The target was a nuclear transport factor 2 family protein from Bacteroidota.

Target sequence: MKFITALAVFAIVTFNSKAQKKATLQDTIMRLDSILFNAFNNCDTLKAQAMFTKDLEFYQDNGGLIRYEENNAAMRYRCTQEYKVRRELVAGSIEVYPIKDFGAVQLGSHKFYYTPKGGKEALDGTFRFMHLWKNENGNWKITRVISYDH

Starting binder: MSRRLRRRLRGFSAHALQQMIIYAAKIGYSDDEEEVREYYEELEELVEEAVRDADDDDDDDEEDRELAEEVMREMREVAREFRREARERRRRR

Backbone model:
């Protein structure tokens, strides 16, 4: 009876330690996601571009490849337009997986909202993505993106 | 961009507009002639699809073709703007 009780407590502590570690990384990635897409939504292009590595590769579901400079250029151009785009994280969609000594994989979904000039905001679509986050001594940046839409 | 074209582009999805801008940027920042040709082909397909998707009247192929040509002319100008931007950034180095 005492021996079984000790094993149960050890198992509970072990599960809590794993849950706490995963929750901490999850909280970090959720905060970074929020920062990035708040910057995107507010057209803070300098802040948004700073969250990608210069060797960014962004793979689209149409087979296209977007690199760092064109990703930034496209964002700057969109932010000069009279229409607005807003991205919103689908609640509960983020999955985070550590990559030892490198960073993390983030899966998730965003809703895209569109507001034409003089018009009303409407849902444009929901898109799934993967971000590969690289952790450079506490400085987290996205180095790979996969966008896929089903 | 003319006021008329801006009004018609309001019927495009945000995804379509984003893709057109992305391919114009890829064209402007590429130094590879074959790559640029391929990107123009992809852009033409994106525009044709966006025009079809925005049009509720499938029976007017000539109107769709005319709009697609007009959008492509605008996107070529946008790509040239990106090319100038890319050249300026290279001079700063």
């Amino acid at each position: 009876m005492k021996f079984i009780t000790a094993l149960a407590v050890f198992a509970i502590v072990t599960f809590n330690s794993k849950a706490q570690k995963k929750a901490t990384l999850q909280d970090t990635i959720m905060r970074l996601d929020s920062i990035l897409f708040n910057a995107f939504n507010n057209c803070d292009t300098l802040k948004a571009q700073a969250m990608f590595t210069k060797d960014l590769e962004f793979y689209q579901d149409n087979g296209g490849l977007i690199r760092y400079e064109e990703n930034n250029a496209a964002m700057r151009y969109r932010c000069t337009q009279e229409y607005k785009v807003r991205r919103e994280l689908v609640a509960g969609s983020i999955e985070v997986y550590p990559i030892k000594d490198f960073g993390a994989v983030q899966l998730g979904s965003h809703k895209f909202y569109y507001t034409p000039k003089g018009g009303k905001e409407a849902l444009d679509g929901t898109f799934r993505f993967m971000h590969l986050w690289k952790n450079e001594n506490g400085n987290w940046k996205i180095t790979r993106v996969i966008s896929y839409d089903h | 961009m003319s006021r008329r074209l801006r009004r018609r582009l309001r019927g495009f999805s945000a995804h379509a507009l984003q893709q057109m801008i992305i391919y114009a940027a890829k064209i402007g920042y590429s130094d590879d002639e074959e790559e640029v040709r391929e990107y123009y082909e992809e852009l033409e397909e994106l525009v044709e699809e966006a025009v079809r998707d925005a049009d509720d009247d499938d029976d007017d192929d000539e109107e769709d073709r005319e709009l697609a040509e007009e959008v492509m002319r605008e996107m070529r100008e946008v790509a040239r703007e990106f090319r100038r931007e890319a050249r300026e950034r290279r001079r700063r180095r």

All structures and changes in binding described here were computed, and none was measured.

## Variant 1: R89L

R89L left predicted affinity essentially unchanged. The binder's Arg89, on helix 4, had sat near the target's Arg76, and leucine replaced that like-charge pairing with a marginal contact to target Glu69. Removing the possible repulsion apparently counted for little, and the starting design remained the template.

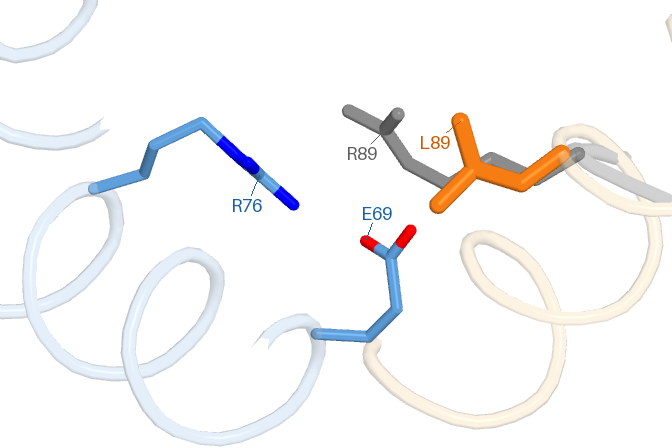
R89L beside target Glu69 and Arg76, with the old side chain in gray, the new one in orange and target residues in blue. The close-ups each come from a single predicted structure, whose polar contacts are dashed; the text follows the consensus of the predictions, so the two can differ.

## Variant 2: A25N, K26R, E85W

Together, A25N, K26R and E85W were predicted to weaken binding sharply. On the template's helix 2, Ala25 and Lys26 lay against target Glu70, with Lys26 also hydrogen-bonding to the target backbone at Leu65. Binder Glu85, on helix 4, formed a salt bridge with target Arg76, which tryptophan cannot do. The variant could not be placed reliably, so the responsible substitution was unclear.

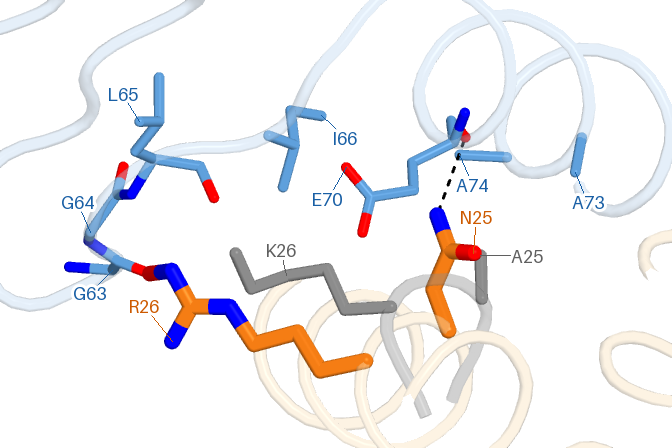
K26R and A25N near target Leu65, Ile66 and Glu70.

## Variant 3: S13E

With S13E, predicted affinity fell steeply. Binder Ser13, in the loop before helix 2, had only grazed target Asp124, and the variant had no dependable binding position. Glutamate might repel that aspartate, but it is also larger than serine and could have disturbed the loop.

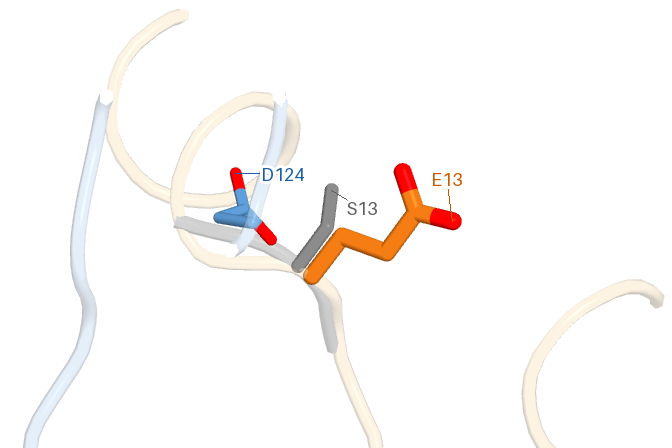
S13E next to target Asp124.

## Variant 4: F12Y, L17P, Y29V

The variant carrying F12Y, L17P and Y29V was much less likely to bind, by the model, and its placement was uncertain. Binder Phe12, in the loop, had hardly reached target Tyr114. On helix 2, Leu17 had nestled against target Tyr83 and Tyr114, and Tyr29 against target Glu69 and Ala73. Proline could distort the helix and valine offers less surface than tyrosine, though neither effect was isolated here.

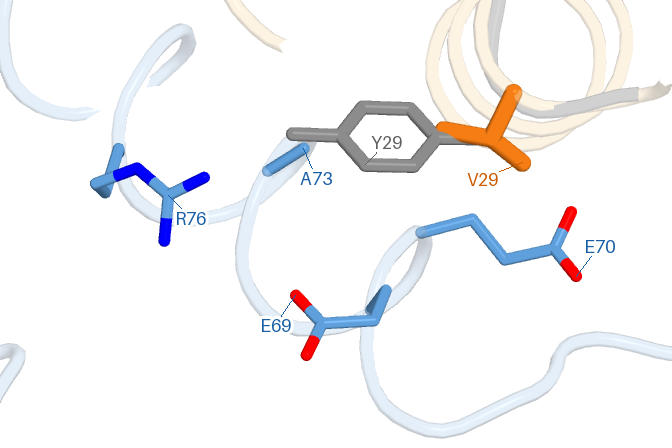
Y29V overlaid on the template's pose, near target Glu69, Glu70, Ala73 and Arg76.

## Variant 5: L9W, I21F, E81L

L9W, I21F and E81L were predicted to make binding far worse. Binder Leu9 (helix 1) and Glu81 (helix 4) had only brushed the target's Tyr114 and Tyr77, respectively. Binder Ile21, in contrast, fitted against Ala74, Tyr77 and Arg78 of a target helix. A phenyl ring may have crowded that site, but the model found no convincing complex in which to check.

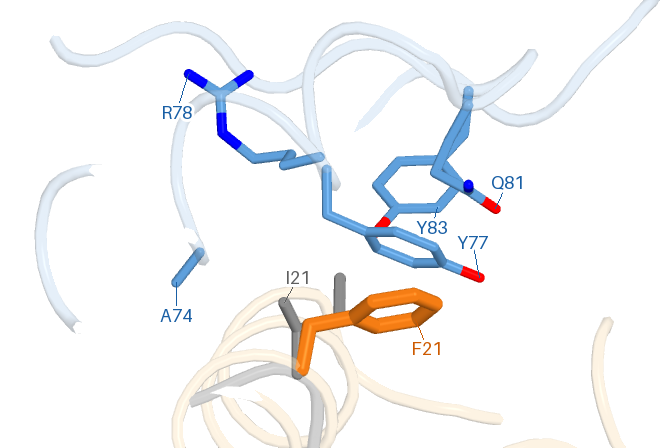
I21F overlaid on the template's pose, near target Ala74, Tyr77 and Arg78.

## Variant 6: Y29T

Y29T alone caused a large drop in predicted affinity. No reliable arrangement emerged once the binder's ring was gone from target Glu69 and Ala73. Threonine, like the valine in variant 4, is short, β-branched and a poor helix former, so either lost surface or a less stable helix 2 could explain the result.

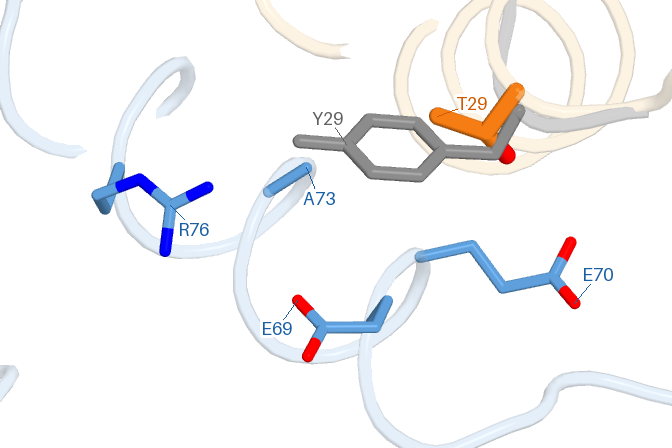
Y29T overlaid on the template's pose, near target Glu69, Glu70, Ala73 and Arg76.

## Variant 7: L17F, I21L, A25E

Combining L17F, I21L and A25E was predicted to weaken binding greatly. All lay on the face of helix 2 that had met the target's Tyr83 and Tyr114, its Ala74, Tyr77 and Arg78, and its Glu70, respectively. The hydrophobic substitutions changed that face's shape, while Glu25 would bring an acid toward target Glu70. Any could have contributed, and the docking was too uncertain to tell.

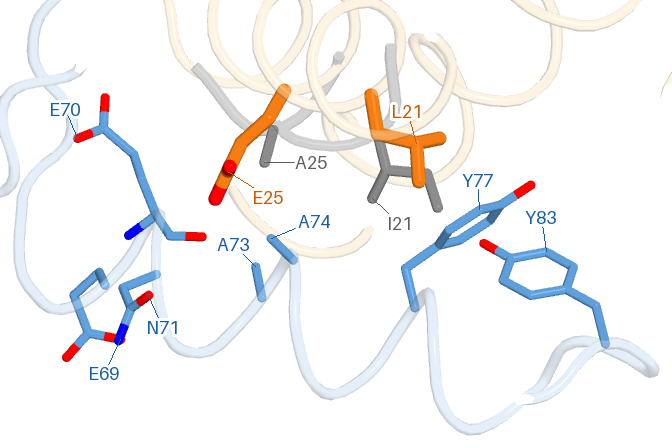
A25E and I21L near target Glu70, Ala74, Tyr77 and Tyr83.

## Variant 8: Q19T, I21V, K26I

Predicted affinity fell heavily with Q19T, I21V and K26I, and the binder's position became doubtful. In the template, Gln19 hydrogen-bonded to target Gln60 and Asn62. Threonine might not reach them, valine would fill less of the space beside target Tyr77, and an isoleucine side chain cannot make the binder Lys26 bond to target Leu65. Their separate costs remained unknown.

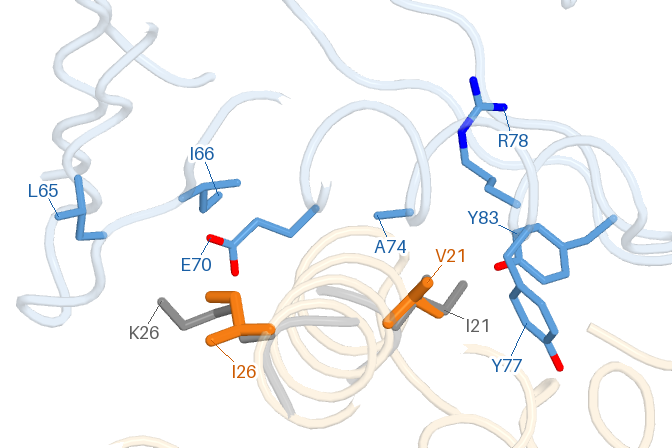
I21V and K26I overlaid on the template's pose, near target Leu65, Ile66, Ala74 and Tyr77.

## Variant 9: S13K

The S13K variant was predicted to bind far worse. Binder Lys13 made only the same faint contact with target Asp124 as serine had, so the contacts did not explain the loss. Since both charges fared badly here, the loop probably preferred a small or neutral side chain.

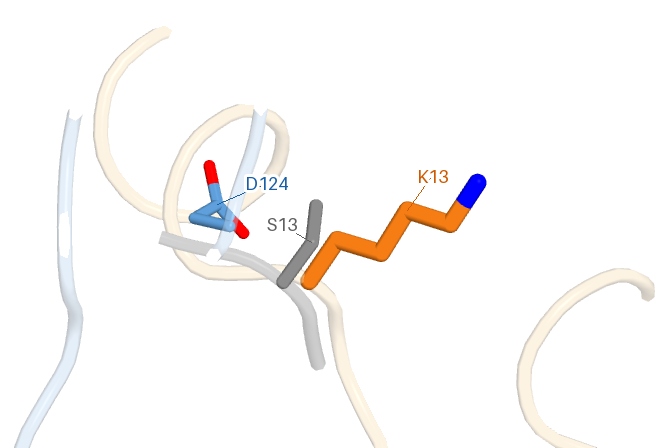
S13K next to target Asp124.

## Variant 10: I22D

I22D raised predicted affinity substantially and became the template. On helix 2, Asp22 rested against the target's strand residue Ile66, as isoleucine had. The new contacts appeared nearby, between binder Ala25 and target Ala74 and between binder Lys26 and target Ile66. Aspartate is an unexpected partner for isoleucine, but its smaller side chain may have let the helix settle closer, and its polarity may have suited nearby target Gln60.

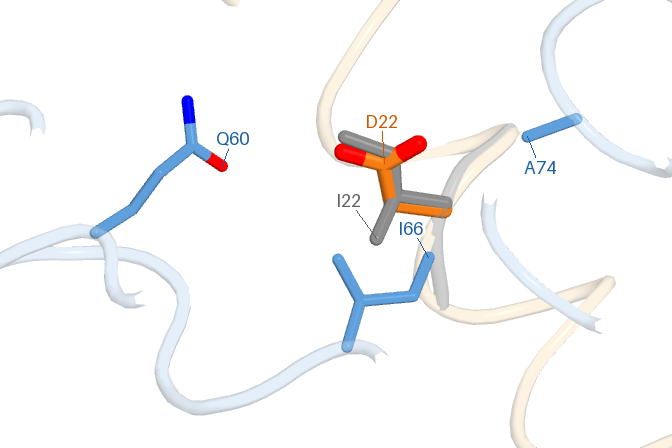
I22D among target Gln60, Ile66 and Ala74.

## Variant 11: Y23K, K26S, F82I

Y23K, K26S and F82I made the binder much less likely to bind, by the model, with no trustworthy placement. In the new template, Tyr23 and Lys26 both hydrogen-bonded to the target backbone at Gly63, and Lys26 also reached Leu65 of that strand. Binder Phe82, on helix 4, covered target Ala73 and Tyr77. The substitutions probably compromised both patches, since serine lacks lysine's reach and the others removed aromatic rings.

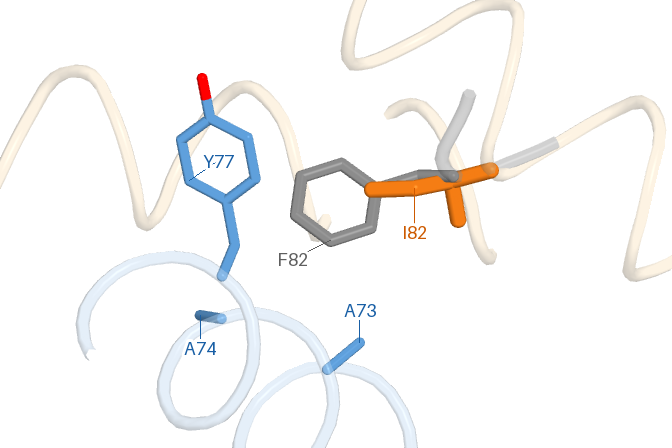
F82I overlaid on the template's pose, near target Ala73, Ala74 and Tyr77.

## Variant 12: R3E, R6K, H15N

R3E, R6K and H15N were predicted to strengthen binding, and all were carried into the template. On helix 1, position 3 had no lasting target contact before or after, while Lys6 formed a salt bridge with target Glu82, which arginine had only skimmed. On helix 2, Asn15 kept the backbone hydrogen bond to target Asp124 but gave up histidine's hydrogen bond to target Asn62 and contact with target His150. The salt bridge was a plausible source of the gain, though no substitution was tested alone.

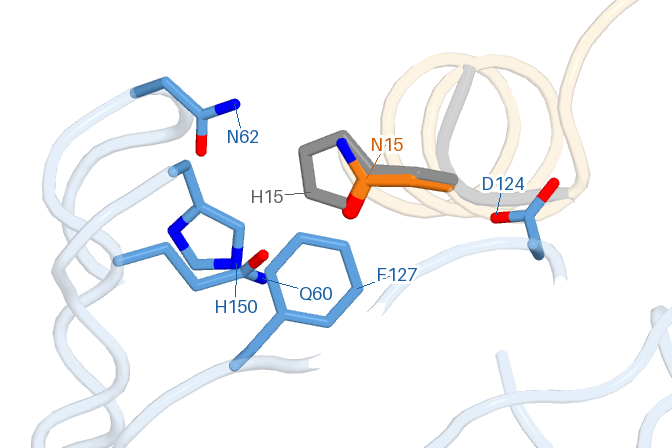
H15N near target Asn62, Asp124, Phe127 and His150.

## Variant 13: Q18W, D22A, R89L

With Q18W, D22A and R89L, predicted affinity dropped a long way and the complex was poorly defined. Binder Gln18, on helix 2, had lightly touched target Ala74 and Arg78, where tryptophan would need much more room. Binder Asp22 by now hydrogen-bonded to target Gln60, which alanine's side chain cannot do. R89L had been neutral earlier, making the helix 2 substitutions the likelier causes.

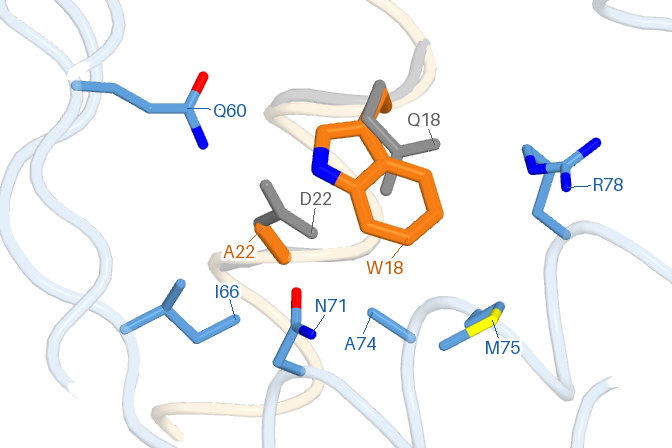
Q18W and D22A overlaid on the template's pose, near target Gln60, Ile66, Ala74 and Arg78.

## Variant 14: D22A

D22A by itself was predicted to weaken binding, though less severely than variant 13. Binder Ala22 lost the hydrogen bond to target Gln60 and kept only glancing contact with target Ile66 and Ala74. Smallness alone therefore seemed insufficient: aspartate apparently did better than both isoleucine and alanine by combining modest bulk with a hydrogen-bond acceptor.

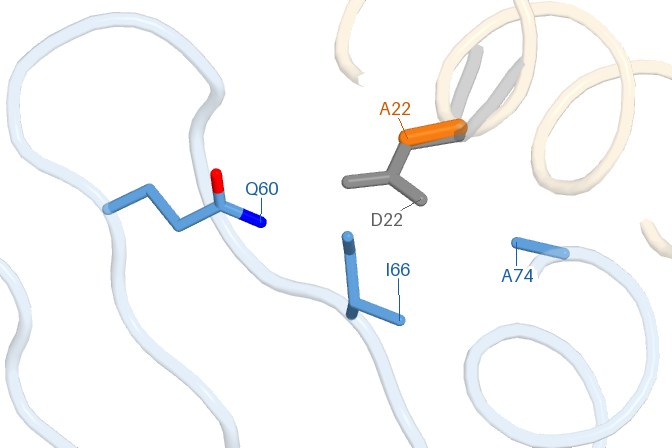
D22A among target Gln60, Ile66 and Ala74.

## Variant 15: R4D, Q18W, E49R

The variant with R4D, Q18W and E49R was predicted to bind much worse. Binder positions 4 (helix 1) and 49 (helix 3) made no persistent target contact in either form. Trp18 leaned on target Arg78, but the binder shifted, and its Arg10, Tyr23 and Ala25 lost their interactions with target Pro116, Gly63 and Ala74, respectively. The bulky ring probably pushed it out of place, although the charge reversals could also have mattered.

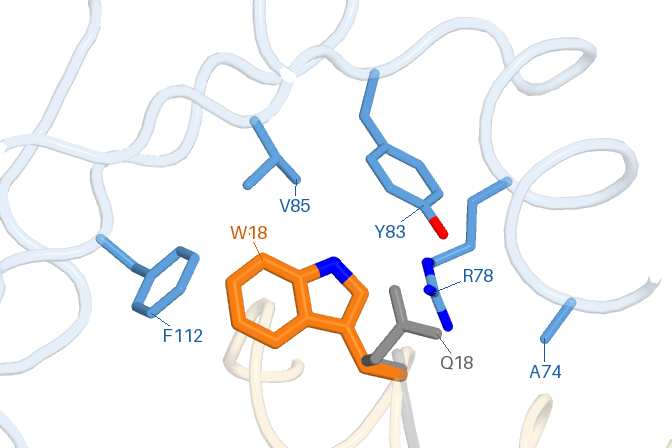
Q18W near target Ala74, Arg78 and Tyr83.

## What the predictions favored

The best design was variant 12, carrying R3E, R6K, H15N and I22D. It had a confidently modelled interface and was predicted to bind far better than the start.

Final binder: MSERLKRRLRGFSANALQQMIDYAAKIGYSDDEEEVREYYEELEELVEEAVRDADDDDDDDEEDRELAEEVMREMREVAREFRREARERRRRR

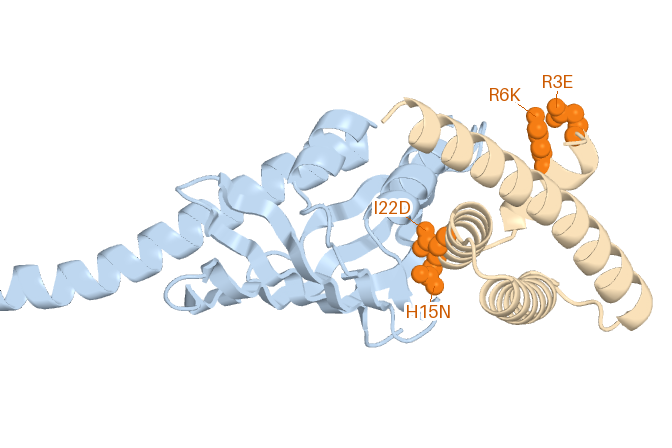
The final complex, with the target in pale blue, the binder in pale orange and side chains that differ from the start as orange spheres.

Helix 2 carried most of the interface. Single substitutions gave the clearest evidence: the predictions favored aspartate at binder position 22 beside target Gln60 and Ile66, tyrosine at 29 over target Glu69 and Ala73, and serine over either charged residue at 13.

Less directly, they favored keeping the binder's hydrophobic Leu17, Ile21 and Phe82 against the target's tyrosines, and a small Ala25 against its Glu70 and Ala74. They also supported the long hydrogen-bond donors Tyr23 and Lys26 reaching the target backbone around Gly63 and Leu65. Binder positions 14 and 15 held target Asp124 through backbone hydrogen bonds, while binder Lys6, Glu85 and Arg93 made salt bridges with target Glu82, Arg76 and Glu69, respectively.

The predictions argued against shortening the side chains at binder positions 22 and 29 beyond those of the final design. From combined substitutions only, they also discouraged tryptophan at 18, proline at 17 and reshaping the close-fitting face of helix 2.